Designing a minibinder for an Hpt domain-containing protein

The surface the binder covers is a mostly helical patch on an Hpt domain-containing protein from Hydrogenophaga. Segments from the beginning and middle of the target chain come together there, presenting a mixture of aliphatic, polar and charged side chains.

Target sequence: MFDPSKLELLIGPAPDAQRHVLEKLVEELRAALPAMQQACQENQWQVVQNYAHKYRGTSAVVGASSCAEVLGLLEHAIIVSETQPVPQLLASLNEAIANFEHAVIVHLQTLGALNERPDNH

The starting binder has 67 residues and three helices: MLSKKELEKKFKELFKKFEKYFEKNGFKIIETTEKYDEILDIFFDNFDPDDLEDAIDFFEFIAEVLQ

This is the structural model for those sequences.
């Protein structure tokens, strides 16, 4: 799910700033997932944990709550050395990222409509 | 993991780096709080110490993407 309330508190309601941050986070998560999947296949658990830790806090702040939840579960599983669920958690992360990206696209379309891009040329 | 004191110092340093960014893109923060330190007080009222680490992760992410 997506709730931009914390993000707006931190950087204000500015559409351009929100757009830049949200689009970049979507790009980063989309790139991180295959890197985490490959690390999981190679049993490089610290690499998986580092990615999960890196993006969990940011995901929580921008309101990507499902991403933050799954990333926290990944981090916890590795911290307690119970890594058998990691491949399933990565599949859940893939779905959470897709849902977040869709919600961001809808949110930014609303901001773009209010901003009327051609008038700001 | 950094101590709470070290986290607070790092958070304030990161927040200062993006003071210009907040003014440029978020003038409402300036009008609603007068100072970004007041914004930090609002965050501490709404976030416990564990959330402080999340905010630091966010500002580090911002530093990478908004250069």

All structures and binding changes described here are computed predictions, not laboratory measurements. Each trial makes substitutions in the parent sequence, meaning the best design so far, and is judged against it.

Trial 1. V65I, near the end of the binder's third helix, leaves predicted binding unchanged. Neither version can be placed reliably on the target, so there are no contacts to compare. The starting design remains the parent sequence.

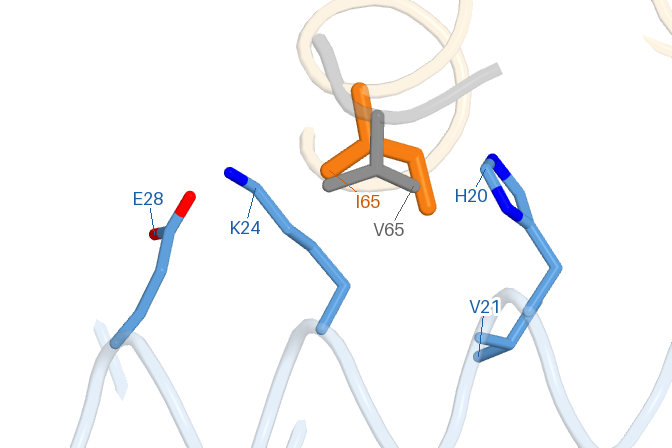
V65I near target H20, V21, K24 and E28, with the old side chain in gray, the new one in orange and target residues in blue. Each close-up shows one of several predicted models, with close polar atoms joined by dashes; the discussion ignores those that don't recur across predictions.

Trial 2. With F18M+E64R+V65I, computed binding goes up sharply. The binder now has a defined position: M18 in helix 1 rests on target I11, while in helix 3, I65 lies against target K24 and R64 forms a salt bridge with target E28, despite the nearby positive charge of target K54. The old glutamate may have repelled target E28. V65I alone was insufficient, but the individual contributions cannot be separated. All three are carried forward.

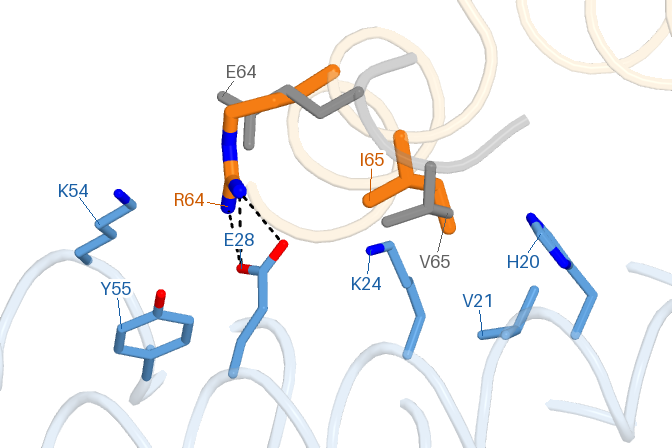
V65I and E64R beside target H20, V21, K24, E28, K54 and Y55.

Trial 3. F27I+F58M+F59V greatly reduces predicted binding. I27, in the binder's first loop, and V59, in helix 3, keep their predecessors' partners. Binder F58, however, spans target L7, L10, V21, V61 and V62, whereas methionine reaches only target L10, T58 and V61. Poorer filling of this hydrophobic pocket is a likely cause, although three rings disappear together.

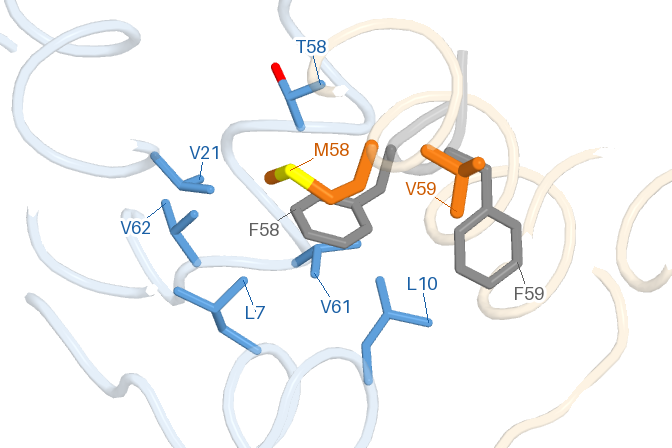
F58M and F59V among target L7, L10, V21, T58, V61 and V62.

Trial 4. Predicted binding is improved by K9D+E19N, and both join the parent sequence. Neither helix 1 position makes a lasting target contact before or after. Elsewhere, binder F58 gains target T58 and binder F47 loses target L9. The contacts offer no clear explanation, and the effect is presumably indirect.

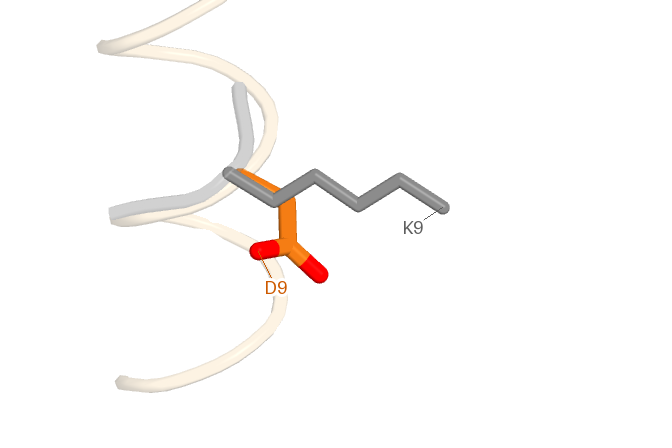
K9D, with no target residue close enough to draw.

Trial 5. F15T+F43I sends computed binding down steeply. In the parent sequence, F15 in helix 1 meets target L10, and F43 in helix 2 covers target L9 and L10. Threonine loses contact and isoleucine only grazes target L10. The salt bridge from binder D51 to target K6 also goes. Shrinking both side chains may disturb how the helices sit together.

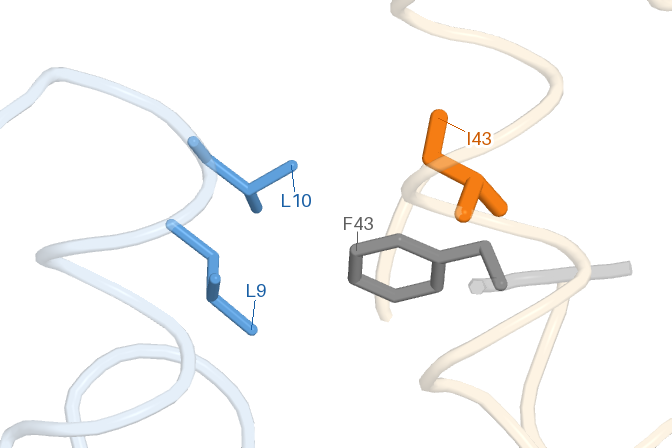
F43I next to target L9 and L10.

Trial 6. For F43N+F61A, predicted binding is greatly reduced, and no reliable placement remains. Besides the ring over target L9 and L10, this removes the helix 3 ring that lies against target K24, L25 and T58. Alanine probably cannot fill that space, though neither substitution is tested alone.

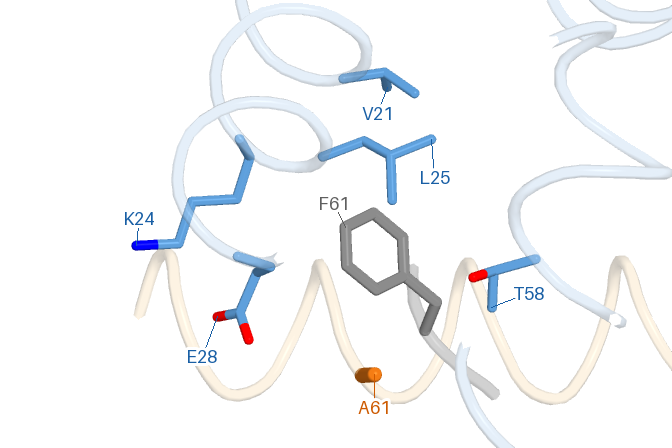
F61A with target V21, K24, L25, E28 and T58.

Trial 7. K28R+D54L+F58Y brings computed binding far down, leaving the binder's position uncertain. In the parent sequence, loop residue K28 only brushes target A14, but D54 in helix 3 pairs with target R56. Leucine cannot form that salt bridge, and tyrosine at binder position 58 would bring a hydroxyl into a largely nonpolar pocket. Either could be costly.

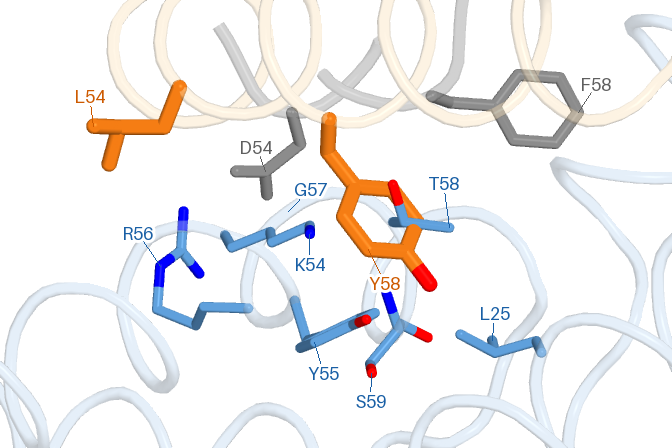
F58Y and D54L, overlaid on the earlier design's pose, near target L25, R56, G57 and T58.

Trial 8. Computed binding goes down heavily with F58L+R64T. Leucine retains only target T58 and V61 from the ring's broad set of partners, and threonine gives up the salt bridge to target E28. As with methionine, a nonaromatic residue at binder position 58 seems to underfill the pocket, but the lost charge pair may matter too.

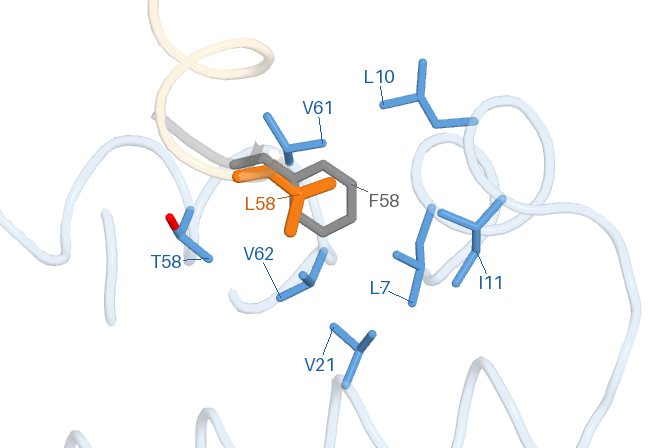
F58L among target L7, L10, I11, V21, T58, V61 and V62.

Trial 9. I29F+I65E reduces predicted binding severely. In the binder's loop, the new ring meets target L10 and I11 instead of I11 and A14. Binder position 65 loses its packing against target V21 and K24 and puts a negative charge near target E28. Repulsion in place of nonpolar contact plausibly contributes.

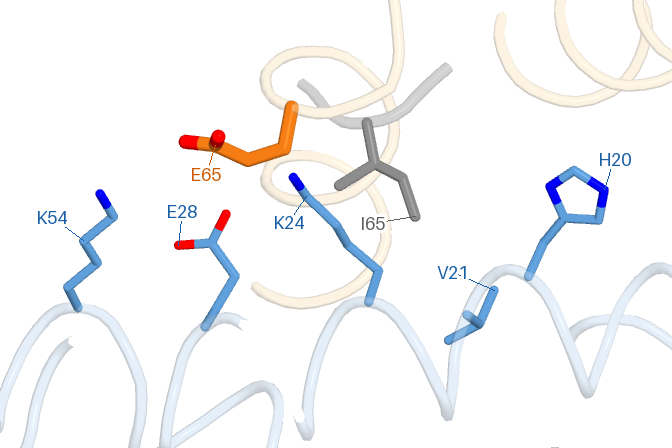
I65E near target H20, V21, K24, E28 and K54.

Trial 10. With F15L+D54K+F61Y, predicted binding is reduced. Binder L15 still reaches target L10, but the new lysine leaves target R56 for target H53, K54 and T58. The tyrosine hydrogen-bonds to target K24 while losing target L25 and T58, and the whole binder shifts. The new polar contacts apparently do not repay the lost salt bridge and packing.

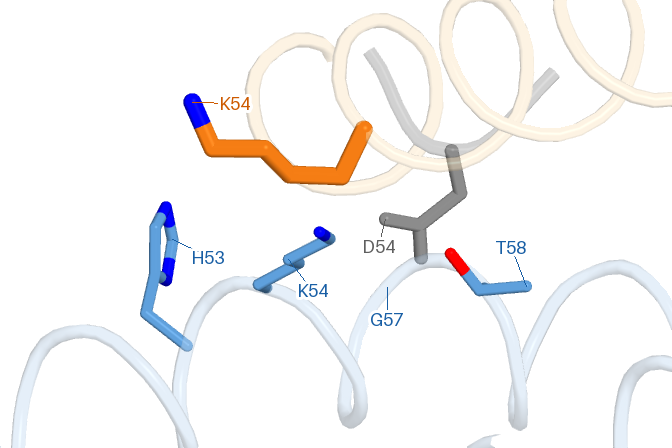
D54K near target H53, K54, G57 and T58, with the old binder overlaid on the new pose.

Trial 11. F27L+F43W+L66N takes computed binding down by a wide margin. Binder L27 keeps target D16 and H20 but loses A17, and binder N66 loses a marginal contact with target H20. The tryptophan hydrogen-bonds to the backbone at target L9 and L10. The binder also moves, breaking its salt bridge to target K6, so the cause is hard to assign.

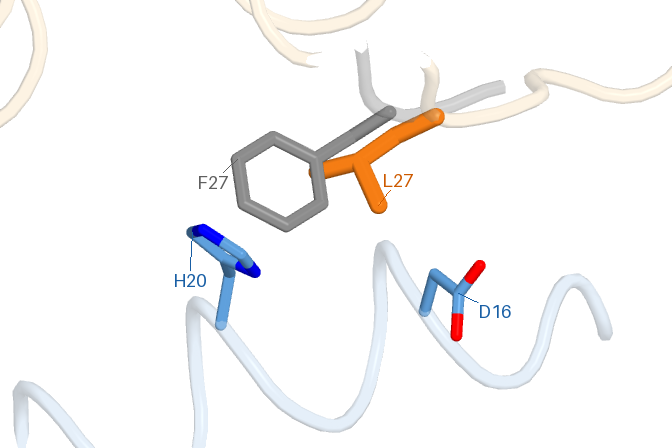
F27L beside target D16 and H20, with the old binder overlaid on the new pose.

Trial 12. Predicted binding is essentially unchanged by F43D+D54N, and the parent sequence stays. Binder N54 replaces the salt bridge to target R56 with a hydrogen bond, which may be an adequate substitute. Binder D43 makes no stable contact, and binder F15 loses target L10. The F43 ring is therefore dispensable here, a caution against blaming earlier losses on it alone.

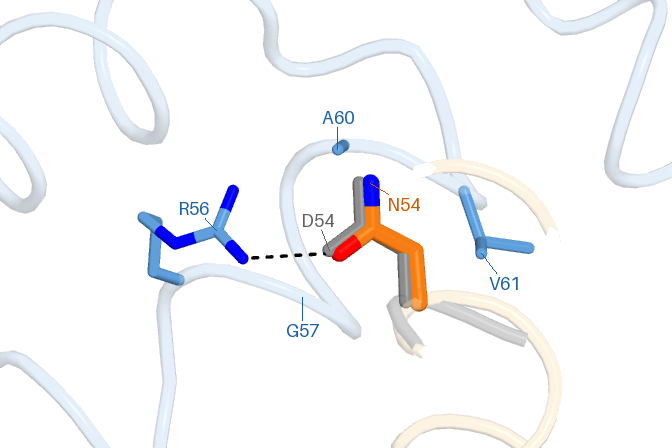
D54N with target R56, G57, A60 and V61.

Trial 13. F22V+F61H greatly reduces predicted binding. Binder F22, in helix 1, covers target I11, A17 and V21, while valine only skims target I11 and A14. The more polar histidine scarcely reaches target K24. The binder shifts and its F27 leaves its usual partners, suggesting that one or both replaced rings help seat it.

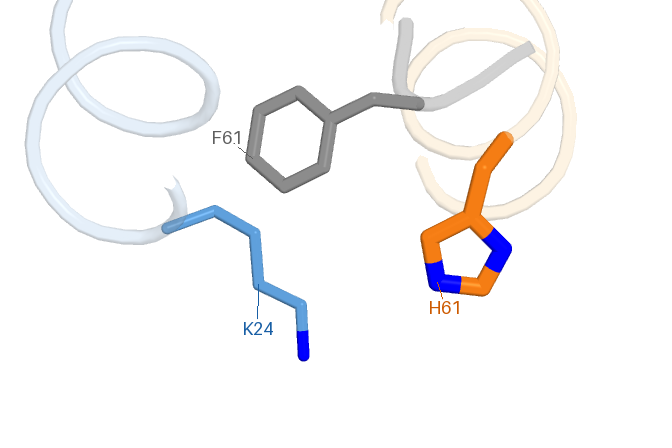
F61H beside target K24, with the old binder overlaid on the new pose.

Trial 14. L66I alone drives computed binding far down. A faint contact between this helix 3 residue and target H20 disappears, and binder F15 and I39 lose target L10 and L9, respectively. These changes hardly explain so large an effect. Perhaps a beta-branched side chain suits the helix end poorly.

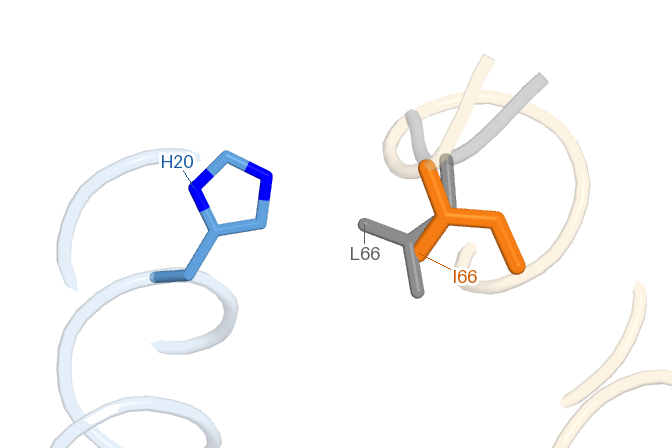
L66I next to target H20.

Trial 15. After F43V+I62V, predicted binding is much reduced. Binder V43 hardly reaches target L10, and V62 in helix 3 retains only a trace of isoleucine's contact with target V21. Binder M18 and F22 also lose target I11. Since position 43 tolerated aspartate in trial 12, suspicion leans toward the shortening at 62, without proof.

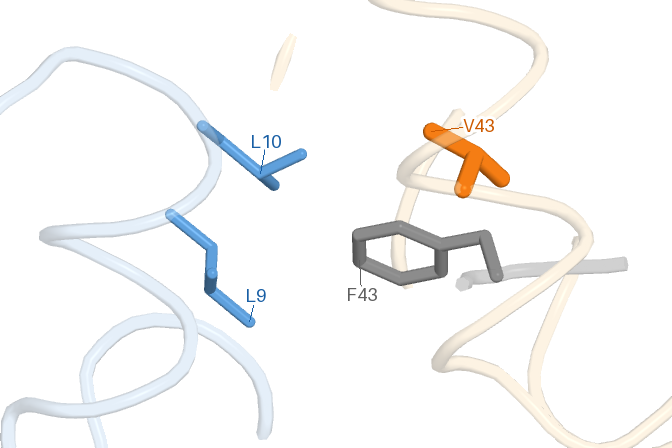
F43V near target L9 and L10.

Trial 16. Computed binding goes up with I42Y, which enters the parent sequence. Both side chains lie against target L9 from helix 2. The broader ring may cover that leucine more fully, though the unchanged partner does not establish why it helps.

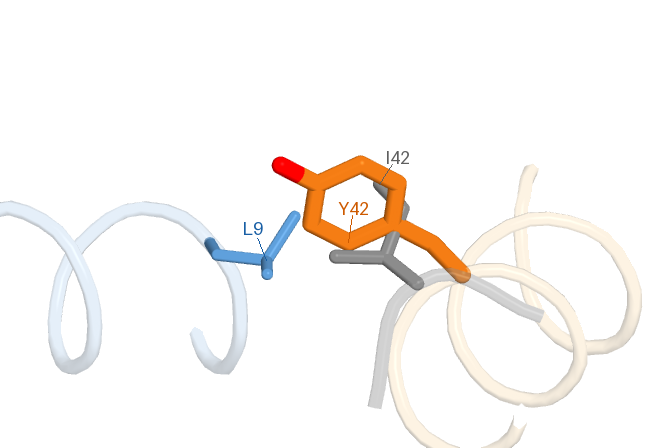
I42Y beside target L9.

Trial 17. I30P+L66V reduces predicted binding sharply. At the start of helix 2, proline reaches target A14 where isoleucine had no lasting contact, and binder position 66 still just brushes target H20. Meanwhile binder F22 loses target I11 and V21, which suggests a distortion spreading through the binder.

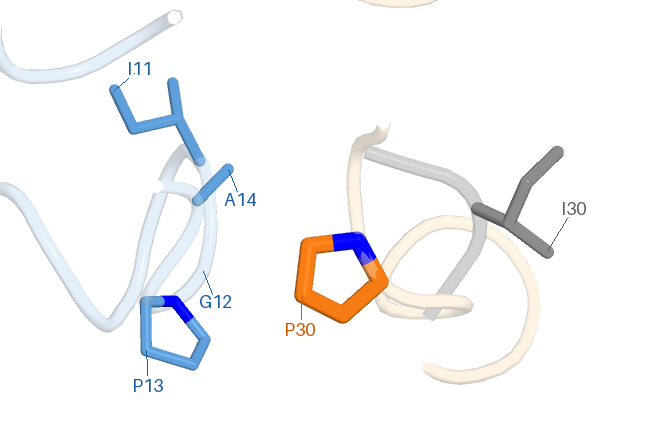
I30P near target I11, G12, P13 and A14.

Trial 18. With A55S, in helix 3, computed binding goes down steeply. Alanine lightly touches target V61, and serine lightly touches both target L10 and V61, while binder F15 loses target L10. The contacts change little, but a hydroxyl may be costly to bury between aliphatic side chains, and serine is a poorer helix former.

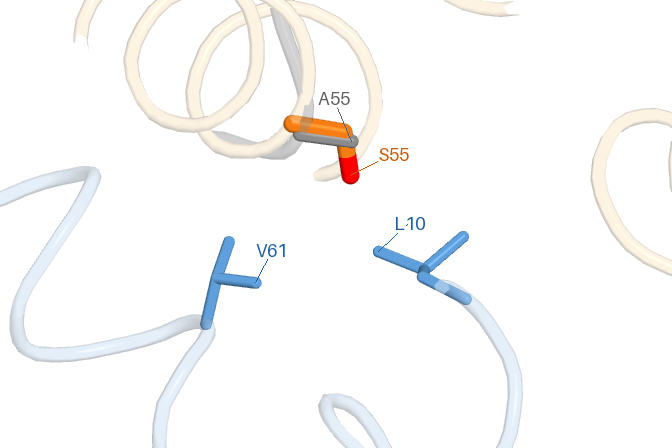
A55S with target L10 and V61.

Trial 19. I30P by itself reduces predicted binding. Neither residue holds a target contact, although binder F47 loses target K6, so proline's backbone constraint is a plausible cause. The drop is smaller than in trial 17, implying that L66V added to the damage there.

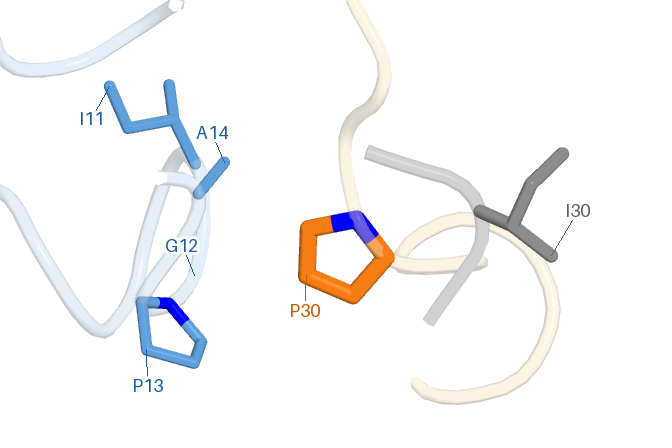
I30P alongside target I11, G12, P13 and A14.

The best design overall comes from trial 16 and carries K9D+F18M+E19N+I42Y+E64R+V65I. Its predicted binding is greatly improved over the start, and its interface is confidently modelled.

Final sequence: MLSKKELEDKFKELFKKMNKYFEKNGFKIIETTEKYDEILDYFFDNFDPDDLEDAIDFFEFIARILQ

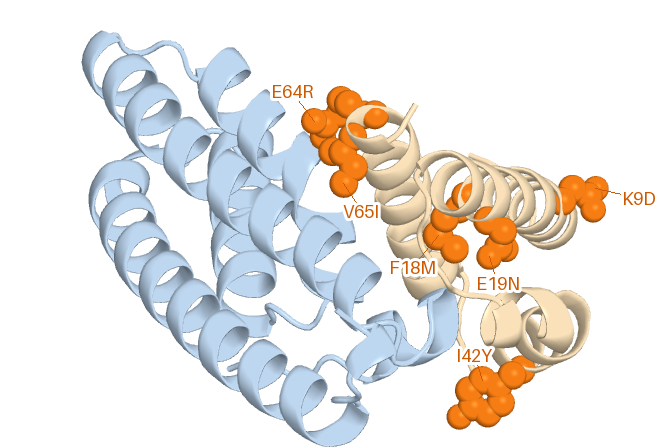
The final complex, with the target in pale blue, the binder in pale orange and side chains that differ from the start as orange spheres.

Against this target, the predictions favor a broad hydrophobic face edged with complementary charges. At its center, binder F58 fills the pocket lined by target L7, L10, I11, V21, T58, V61 and V62. Binder F22, F27 and F61 add aromatic cover, and I62 and I65 aliphatic cover, along the target helix from D16 to L25. Binder M18 meets target I11, and tyrosine is preferred to isoleucine at binder position 42, over target L9. At the rim, the favored design pairs its R64, D51 and D54 with target E28, K6 and R56, respectively, although D54N is tolerated together with F43D.

The predictions disfavor smaller or more polar replacements for the central rings and an acidic side chain near target E28, though that evidence comes from combined substitutions. Single substitutions argue directly against serine at binder position 55, proline at 30 and isoleucine at 66. These positions make little contact with the target, yet computed binding is better with their original alanine, isoleucine and leucine.